A helical surface that mixes greasy side chains with charged ones poses a chemical problem: a binder must cover the nonpolar patches without leaving nearby charges short of water or partners. The target here is the flagellar protein FliS from Nostoc, possibly a single domain of it, and the binder is a nanobody. All structures and binding outcomes come from computation, and none has been measured.

Target sequence: MNDFTQTFLLRQEAQANLDNLVSNLQTIQTLLQEGQSPTIENIIKESIYLIEKIMPNLAFDNALKLTYLVRFLVNCLLDLETISSDTDKINQTIQEITIWHDTVITIFQSN

Starting nanobody: QVQLVESGGGLVQSGDSLRLSCTASGRTSRFLLMGWYRQAPGKRRELVADIFSNGSAVYADSVKGRFTISRDNTKDTVYLQMNSLKPEDTAVYYCNAIDSGTYRDYWGKGTQVTVSS

Co-folded model of the target and the binder:
């Protein structure tokens, strides 16, 4: 397999992982509205894993943005019980996830 | 609990190099993310470099090409090689780590780096 073919396949894998990350962020928003804590935890952890897999294939500026997304997701995970019990915090968290969702889509389009 | 211990700071001249290290001690497992932050007097703490367990690293624009982060997962240690130091690199440098099992965020007490003209 030549370098061109291997590079193309690695880019396709990274874009699939980005698409899965976008889908997971939308799912977290939906589950926060429904209040299901154990499922939300698993989706957050999966999202952190997807970012780790995506990271080697990104330009520095985009990799830096996803590092901040990891820290946001970690904070959500640690505070999830508090967030899930407060309607204002749920709405605030959903708004922040919307911003991150749009950011990830922009990375998708620029790669 | 986890304790992060930084070392390698000091007073150097512009153009010099320093190598910081940070070792996690206590009951530890694996770290998702380890990194370095810095805080200059009167400024907010800012990211310098982060590194994932798989070796993927990111840097602030102000240190790209001069600083290199690396980690040794077998020793739970992260390093920051700082080359071509400038007076504006003067700050307290803090080690940070995120536990992969608990996702708890740990901070060291910091090590002073001072770069004179």
């Amino acid at each position: 397999m030549n370098d061109f073919t291997q590079t193309f396949l690695l880019r396709q894998e990274a874009q699939a992982n980005l698409d899965n990350l976008v889908s997971n962020l939308q799912t977290i928003q939906t589950l926060l509205q429904e209040g299901q804590s154990p499922t939300i935890e698993n989706i957050i952890k999966e999202s952190i894993y997807l970012i780790e897999k995506i990271m080697p294939n990104l330009a520095f500026d985009n990799a830096l943005k996803l590092t901040y997304l990891v820290r946001f997701l970690v904070n959500c995970l640690l505070d999830l019980e508090t967030i899930s019990s407060d309607t204002d915090k749920i709405n605030q968290t959903i708004q922040e996830i919307t911003i991150w969702h749009d950011t990830v889509i922009t990375i998708f389009q620029s790669n | 609990q986890v304790q992060l211990v930084e070392s390698g700071g000091g007073l150097v001249q512009s153009g010099d190099s320093l190598r910081l290290s940070c070792t996690a001690s206590g009951r530890t497992s694996r770290f998702l993310l380890m990194g370095w932050y810095r805080q200059a007097p009167g400024k907010r703490r800012e990211l310098v470099a982060d590194i994932f367990s798989n070796g993927s690293a990111v840097y602030a624009d102000s240190v790209k090409g001069r600083f290199t982060i690396s980690r040794d997962n077998t020793k739970d240690t992260v390093y920051l090689q700082m080359n071509s130091l400038k007076p504006e690199d003067t700050a307290v440098y803090y080690c940070n780590a995120i536990d992969s099992g608990t996702y708890r965020d740990y901070w060291g007490k910091g090590t002073q780096v001072t770069v004179s003209s």

Numbering is sequential along each chain, not by an antibody scheme. Substitutions are always in the binder, and each design is compared with the baseline, the best so far.

## Design 1

Problem: What do D50N in CDR2 and T102Q in CDR3 do to the starting nanobody?

Solution: Binding is predicted to be worse, with no reliable placement on the target. Binder Asp50 lies against target Thr67 and forms a salt bridge with target Arg71, while binder Thr102 only grazes target Leu78. Asparagine keeps aspartate's shape but not its charge, making the salt bridge the likelier loss.

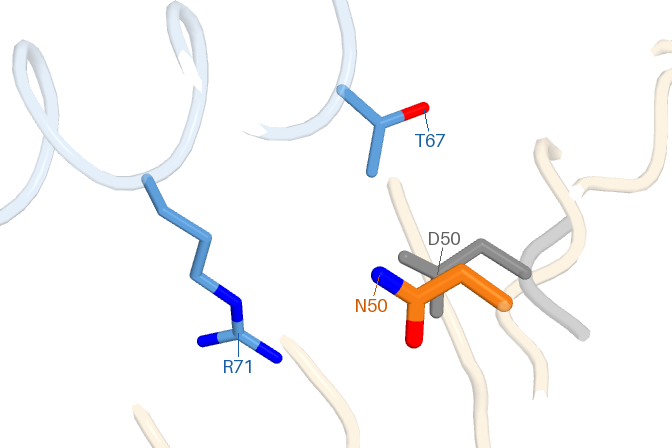
D50N near target Thr67 and Arg71, with the old side chain gray, the new one orange and target residues blue. Each close-up shows one of several predicted models, with close polar atoms joined by dashes; only those that persist from model to model count as bonds in the text.

## Design 2

Problem: How does L33Y in CDR1 fare with N54L in CDR2?

Solution: The design is predicted to bind far worse, and its position is uncertain. Binder Asn54 hydrogen-bonds to the backbone of target Glu52, which a leucine side chain cannot do. Binder Leu33 just brushes target Thr67 and Arg71, and tyrosine may crowd that spot.

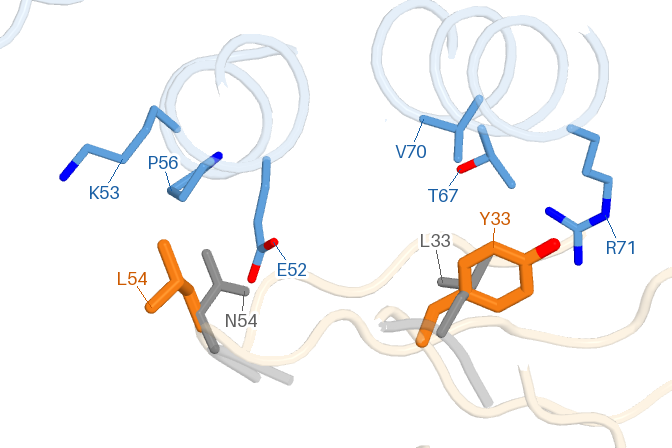
L33Y and N54L near target Glu52, Pro56, Thr67 and Arg71.

## Design 3

Problem: What follows from F52R and N54S, both in CDR2?

Solution: Predicted binding is far worse, with no dependable arrangement. Binder Phe52 rests on target Glu52, Met55 and Val70, so arginine brings charge to a largely nonpolar patch. Serine may also be too short to keep binder Asn54's backbone hydrogen bond.

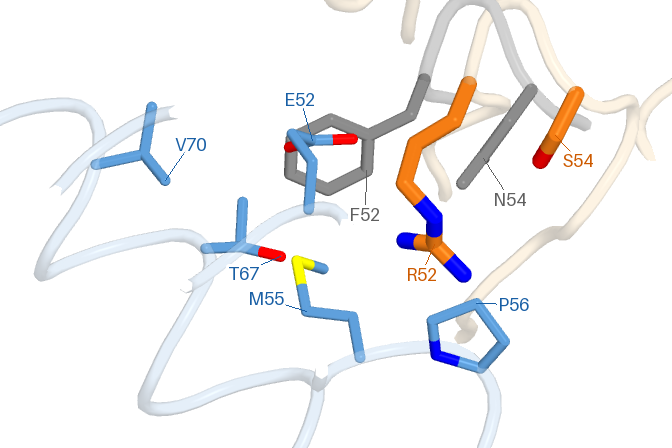
F52R and N54S near target Glu52, Met55 and Val70.

## Design 4

Problem: What is the effect of S53G in CDR2 with S100R in CDR3?

Solution: This design is predicted to bind better. Binder Gly53 gives up serine's hydrogen bond to target Glu52, but binder Arg100 forms a salt bridge with that glutamate, where Ser100 had no lasting contact. The charge pair plausibly outweighs the lost bond, though glycine's flexibility could contribute. Both substitutions enter the baseline.

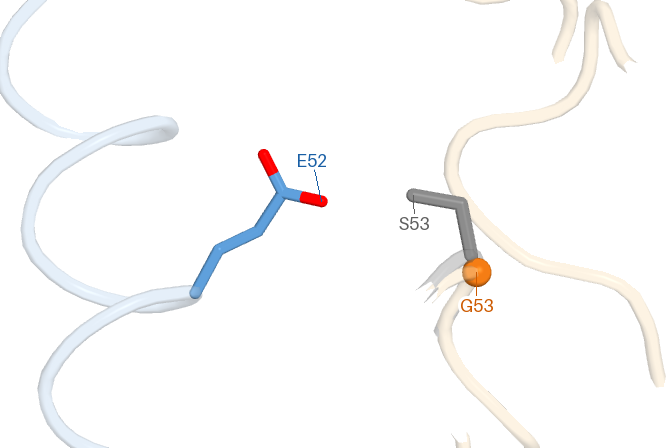
S53G near target Glu52.

## Design 5

Problem: How do S56D in CDR2 and N96R in CDR3 affect the baseline?

Solution: They are predicted to make binding far worse. Binder Asn96 hydrogen-bonds to target Arg71, whereas Arg96 presses a like charge against it, probably causing repulsion. Binder position 56 also shifts its contact from target Met55 to Pro56, and binder Asn54 loses its backbone hydrogen bond.

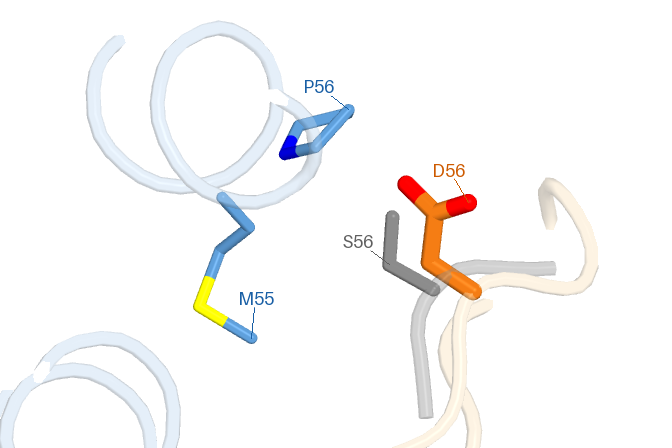
S56D near target Met55 and Pro56.

## Design 6

Problem: What happens with I98Q and Y103V, both in CDR3?

Solution: Far worse binding is predicted, and the nanobody cannot be placed with confidence. Binder Ile98 covers target Val74, and binder Tyr103 spreads across target Lys45, Ile48, Val74 and Leu77. Polar glutamine and small valine probably leave this hydrophobic patch poorly covered.

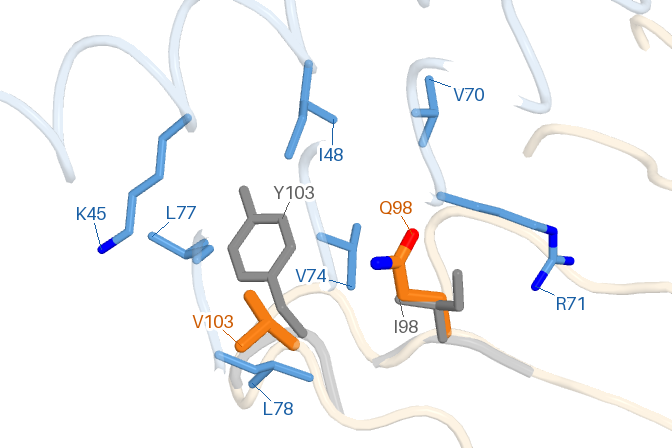
Y103V and I98Q, laid onto the earlier design's pose, near target Lys45, Ile48, Val74 and Leu77.

## Design 7

Problem: What comes of L33V in CDR1 with N54H in CDR2?

Solution: The pair is predicted to bind far worse, without a trustworthy pose. In the baseline, binder Leu33 leans on target Arg71, which the shorter valine may not reach. Histidine can hydrogen-bond, but its ring may not reproduce binder Asn54's link to the backbone of target Glu52.

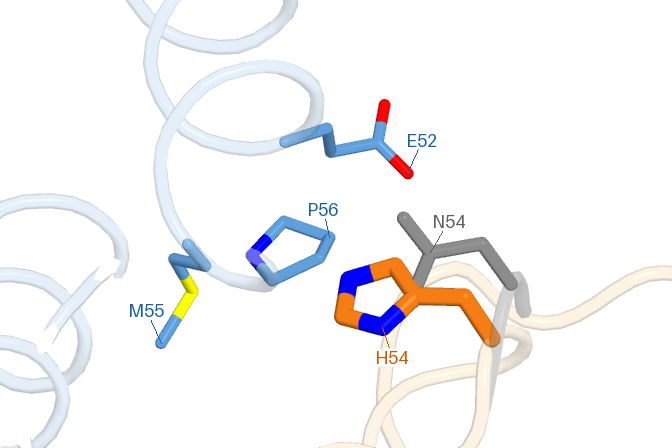
N54H near target Glu52, Met55 and Pro56.

## Design 8

Problem: How does F52R in CDR2 fare alongside R100S in CDR3?

Solution: The prediction is far worse binding and an unresolved placement. The binder loses both Phe52's ring over target Met55 and Val70 and Arg100's salt bridge to target Glu52. Although binder position 52 also adjoins that glutamate, an arginine there apparently cannot make up for these losses.

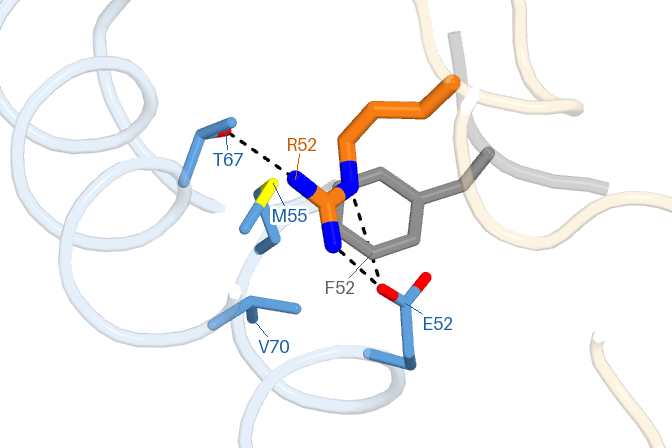
F52R near target Glu52, Met55, Thr67 and Val70.

## Design 9

Problem: What do L32R in CDR1 and D50Q in CDR2 do?

Solution: Binding is expected to be far worse, with no credible pose. Binder Leu32 makes a hydrophobic contact with target Ile48, a poor partner for a charged group. Glutamine at binder position 50, like asparagine earlier, cannot form the salt bridge to target Arg71.

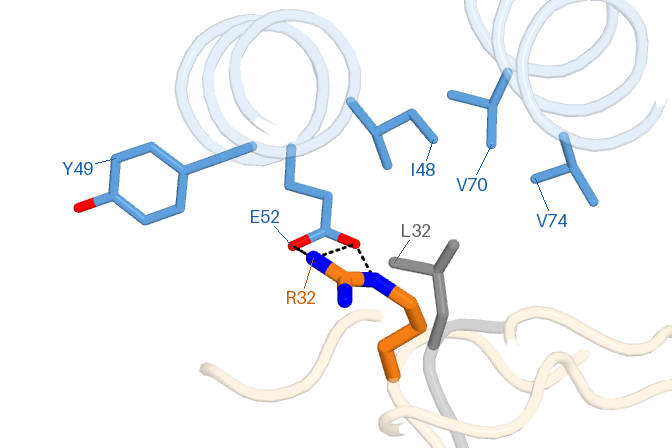
L32R near target Ile48, Tyr49 and Glu52.

## Design 10

Problem: What results from L33F in CDR1 and A57P in CDR2?

Solution: This design is predicted to bind far worse. Yet binder Phe33 extends leucine's contact with target Arg71 to Thr67 and Val70, and binder Pro57 skims target Phe60 just as alanine does. The contacts do not explain the decline, though ring crowding or proline's constraint on the backbone might.

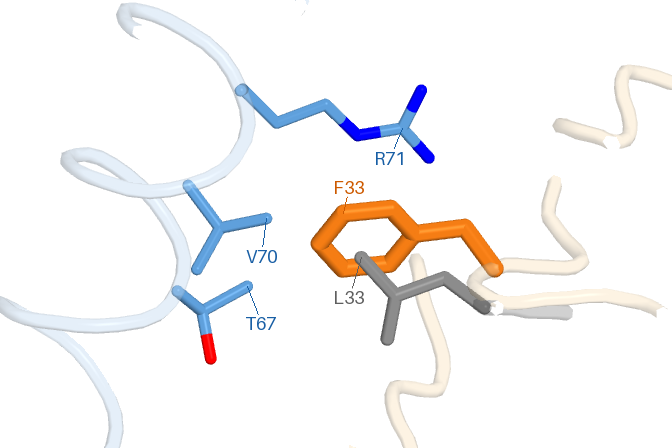
L33F near target Thr67, Val70 and Arg71.

## Design 11

Problem: How does D50N combine with V58E, both in CDR2?

Solution: Predicted binding becomes far worse, and the pose is uncertain. Binder Val58 nestles against target Ala63, Leu64 and Thr67, where a carboxylate would probably shed water without gaining an opposite charge. The binder also forfeits Asp50's salt bridge to target Arg71.

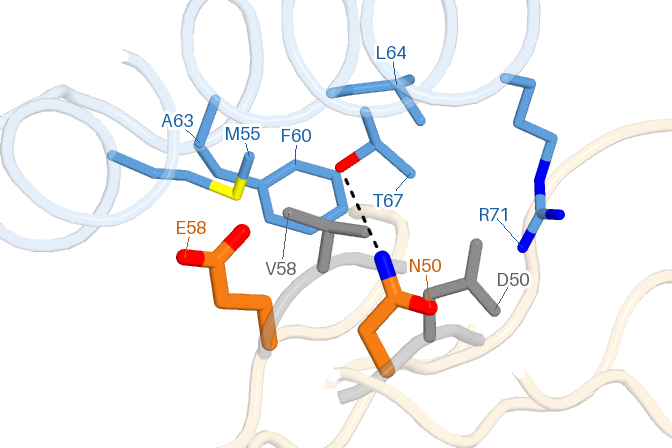
V58E and D50N near target Ala63, Leu64, Thr67 and Arg71.

## Design 12

Problem: What is the outcome of L32F in CDR1 with Y103N in CDR3?

Solution: The design is modelled as binding far worse, with no reliable orientation. Asparagine is probably too small and polar to replace binder Tyr103 over target Ile48, Val74 and Leu77. Phenylalanine keeps binder position 32 nonpolar beside target Ile48, but its own effect cannot be separated.

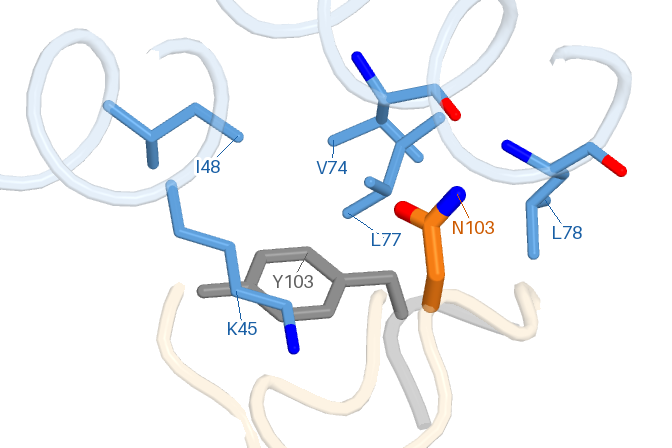
Y103N, laid onto the earlier design's pose, near target Lys45, Ile48, Val74 and Leu77.

## Design 13

Problem: How do N54Q and S56V in CDR2 compare with the baseline?

Solution: They are predicted to bind worse. Binder Gln54 loses the hydrogen bond to the backbone of target Glu52, and binder Val56 loses serine's contact with target Met55. Neither finds a lasting replacement. Glutamine retains the amide, so its extra length may spoil the geometry.

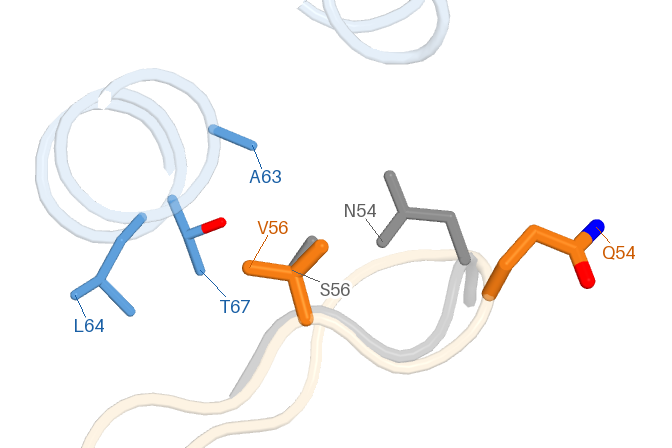
S56V and N54Q, with the old binder laid onto the new pose, near target Ala63, Leu64 and Thr67.

## Design 14

Problem: What happens with S56T in CDR2 and D105Q in CDR3?

Solution: Better binding is predicted. Binder Thr56 keeps the contact with target Met55, adding a methyl group while retaining a hydroxyl. Binder Gln105 hydrogen-bonds to target Asn75, where the shorter Asp105 had no persistent partner, and binder Phe52 now also touches target Thr67. Either substitution could supply the gain, and both join the baseline.

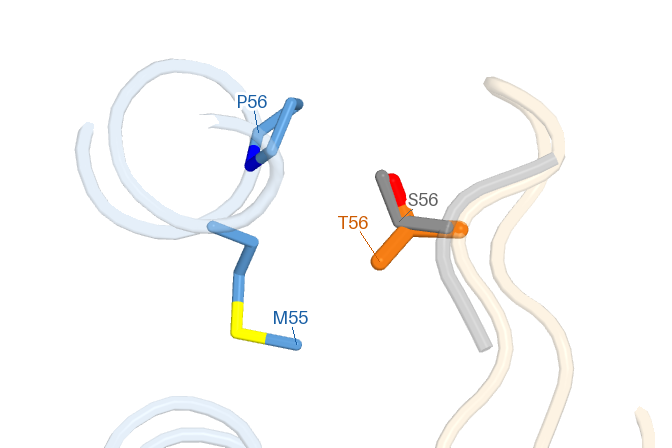
S56T near target Met55 and Pro56.

## Design 15

Problem: What does D50N do when paired with V58K in CDR2?

Solution: Binding is predicted to be far worse, with the placement in doubt. Binder Asp50's salt bridge to target Arg71 is again removed. Lysine, like glutamate, probably suits target Ala63 and Leu64 poorly, although D50N accompanies both and obscures their individual costs.

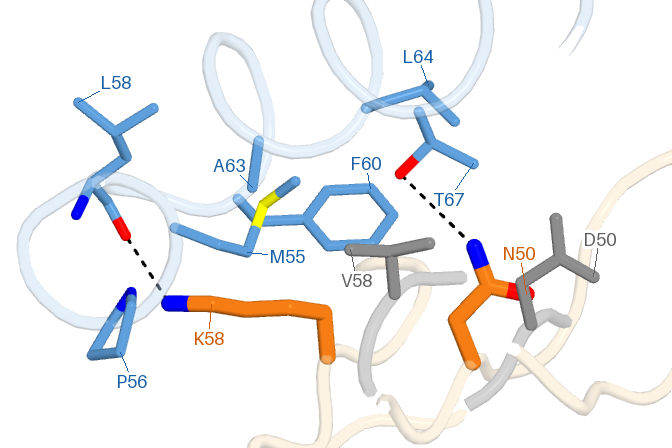
V58K and D50N near target Phe60, Ala63, Leu64 and Thr67.

## Design 16

Problem: How does L33Y in CDR1 fare with V58I in CDR2?

Solution: The computed binding is far worse, and no convincing pose emerges. Isoleucine adds just one carbon to binder Val58, which meets target Ala63, Leu64 and Thr67, while tyrosine adds considerable bulk beside target Arg71. Either might disturb a close fit. Every design replacing binder Leu33, with a larger or smaller residue, has fared poorly, though always with another substitution.

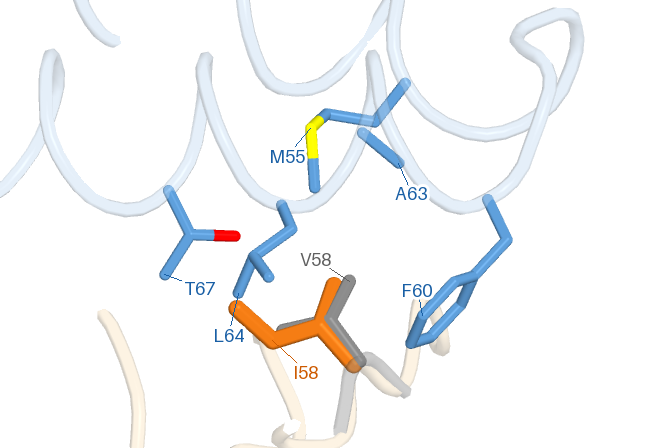
V58I, laid onto the earlier design's pose, near target Ala63, Leu64 and Thr67.

## Design 17

Problem: What follows from F52L in CDR2 with R100S in CDR3?

Solution: This pair is predicted to bind far worse. Binder Leu52 keeps target Met55 but loses the ring's contacts with target Glu52, Thr67 and Val70, and binder Ser100 offers nothing in place of the salt bridge. A new contact between binder Leu33 and target Thr67 apparently cannot compensate.

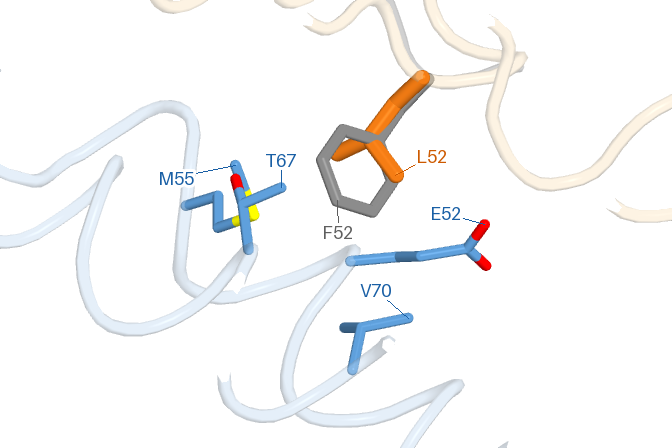
F52L near target Glu52, Met55, Thr67 and Val70.

## Design 18

Problem: What is the effect of L32Y in CDR1 and Y103K in CDR3?

Solution: Far worse binding is expected, without a dependable pose. Lysine removes binder Tyr103's broad ring and could put positive charge near target Lys45. Tyrosine may also be too bulky where binder Leu32 meets target Ile48 and Glu52.

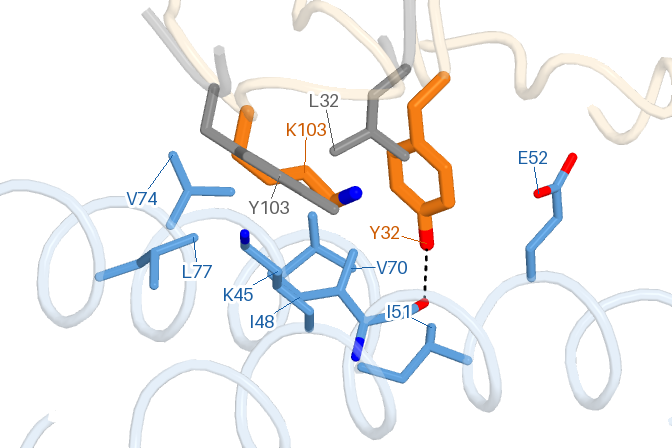
Y103K and L32Y near target Lys45, Ile48, Glu52, Val74 and Leu77.

## Design 19

Problem: What do F52Y and A57I, both in CDR2, do?

Solution: The design is predicted to bind better. Binder Tyr52 keeps the ring against target Met55, Thr67 and Val70, leaves target Glu52, and adds a hydrogen bond to target Thr67. Binder Asp50 trades simple contact with that threonine for a hydrogen bond, while binder Leu33 loses touch with target Arg71. Neither alanine nor isoleucine at binder position 57 holds a lasting contact, so tyrosine is the likelier contributor, though it is not tested alone. Both substitutions are kept.

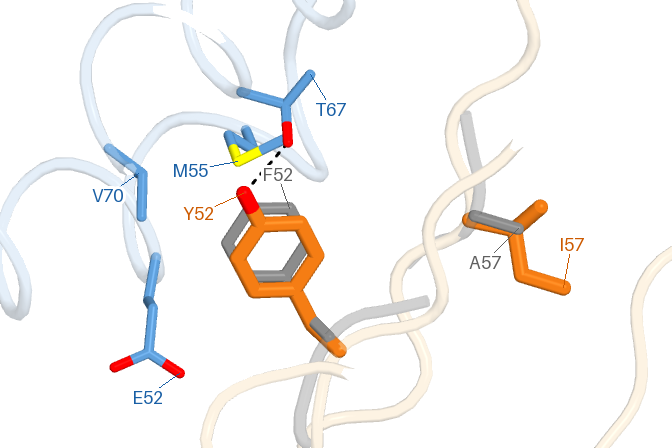
F52Y and A57I near target Glu52, Met55, Thr67 and Val70.

## What this target wants

Design 19 is the best overall, carrying F52Y, S53G, S56T, A57I, S100R and D105Q. It is predicted to bind far better than the starting nanobody, with a confidently modelled interface.

Final nanobody: QVQLVESGGGLVQSGDSLRLSCTASGRTSRFLLMGWYRQAPGKRRELVADIYGNGTIVYADSVKGRFTISRDNTKDTVYLQMNSLKPEDTAVYYCNAIDRGTYRQYWGKGTQVTVSS

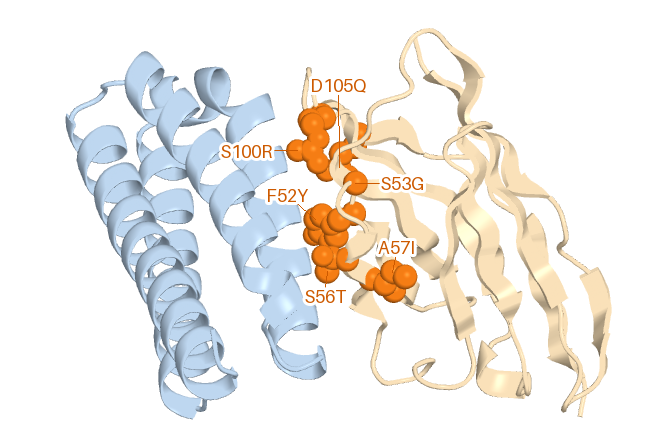
The final complex, with the target pale blue, the binder pale orange and side chains that differ from the start as orange spheres.

Because substitutions come in pairs, individual preferences remain inferences. The predictions favor complementary partners for the target's charges: binder Asp50 opposite target Arg71, supported by hydrogen bonds from binder Tyr37 and Asn96, and binder Arg100 opposite target Glu52.

On the nonpolar patches they favor aromatic rings, with binder Tyr52 over target Met55 and Val70 and binder Tyr103 over target Ile48, Val74 and Leu77. Aliphatic side chains at binder Leu32, Val58 and Ile98 complete the cover. Polar groups appear to need the right reach: binder Asn54 to the backbone of target Glu52, Tyr52's hydroxyl to target Thr67 and Gln105 to target Asn75, with a small hydroxyl-bearing residue at binder position 56 beside target Met55.

The predictions argue against neutralizing binder Asp50, placing positive charge beside target Arg71, shrinking either aromatic ring, putting charges on the nonpolar patches, or resizing binder Leu32, Leu33 or Asn54.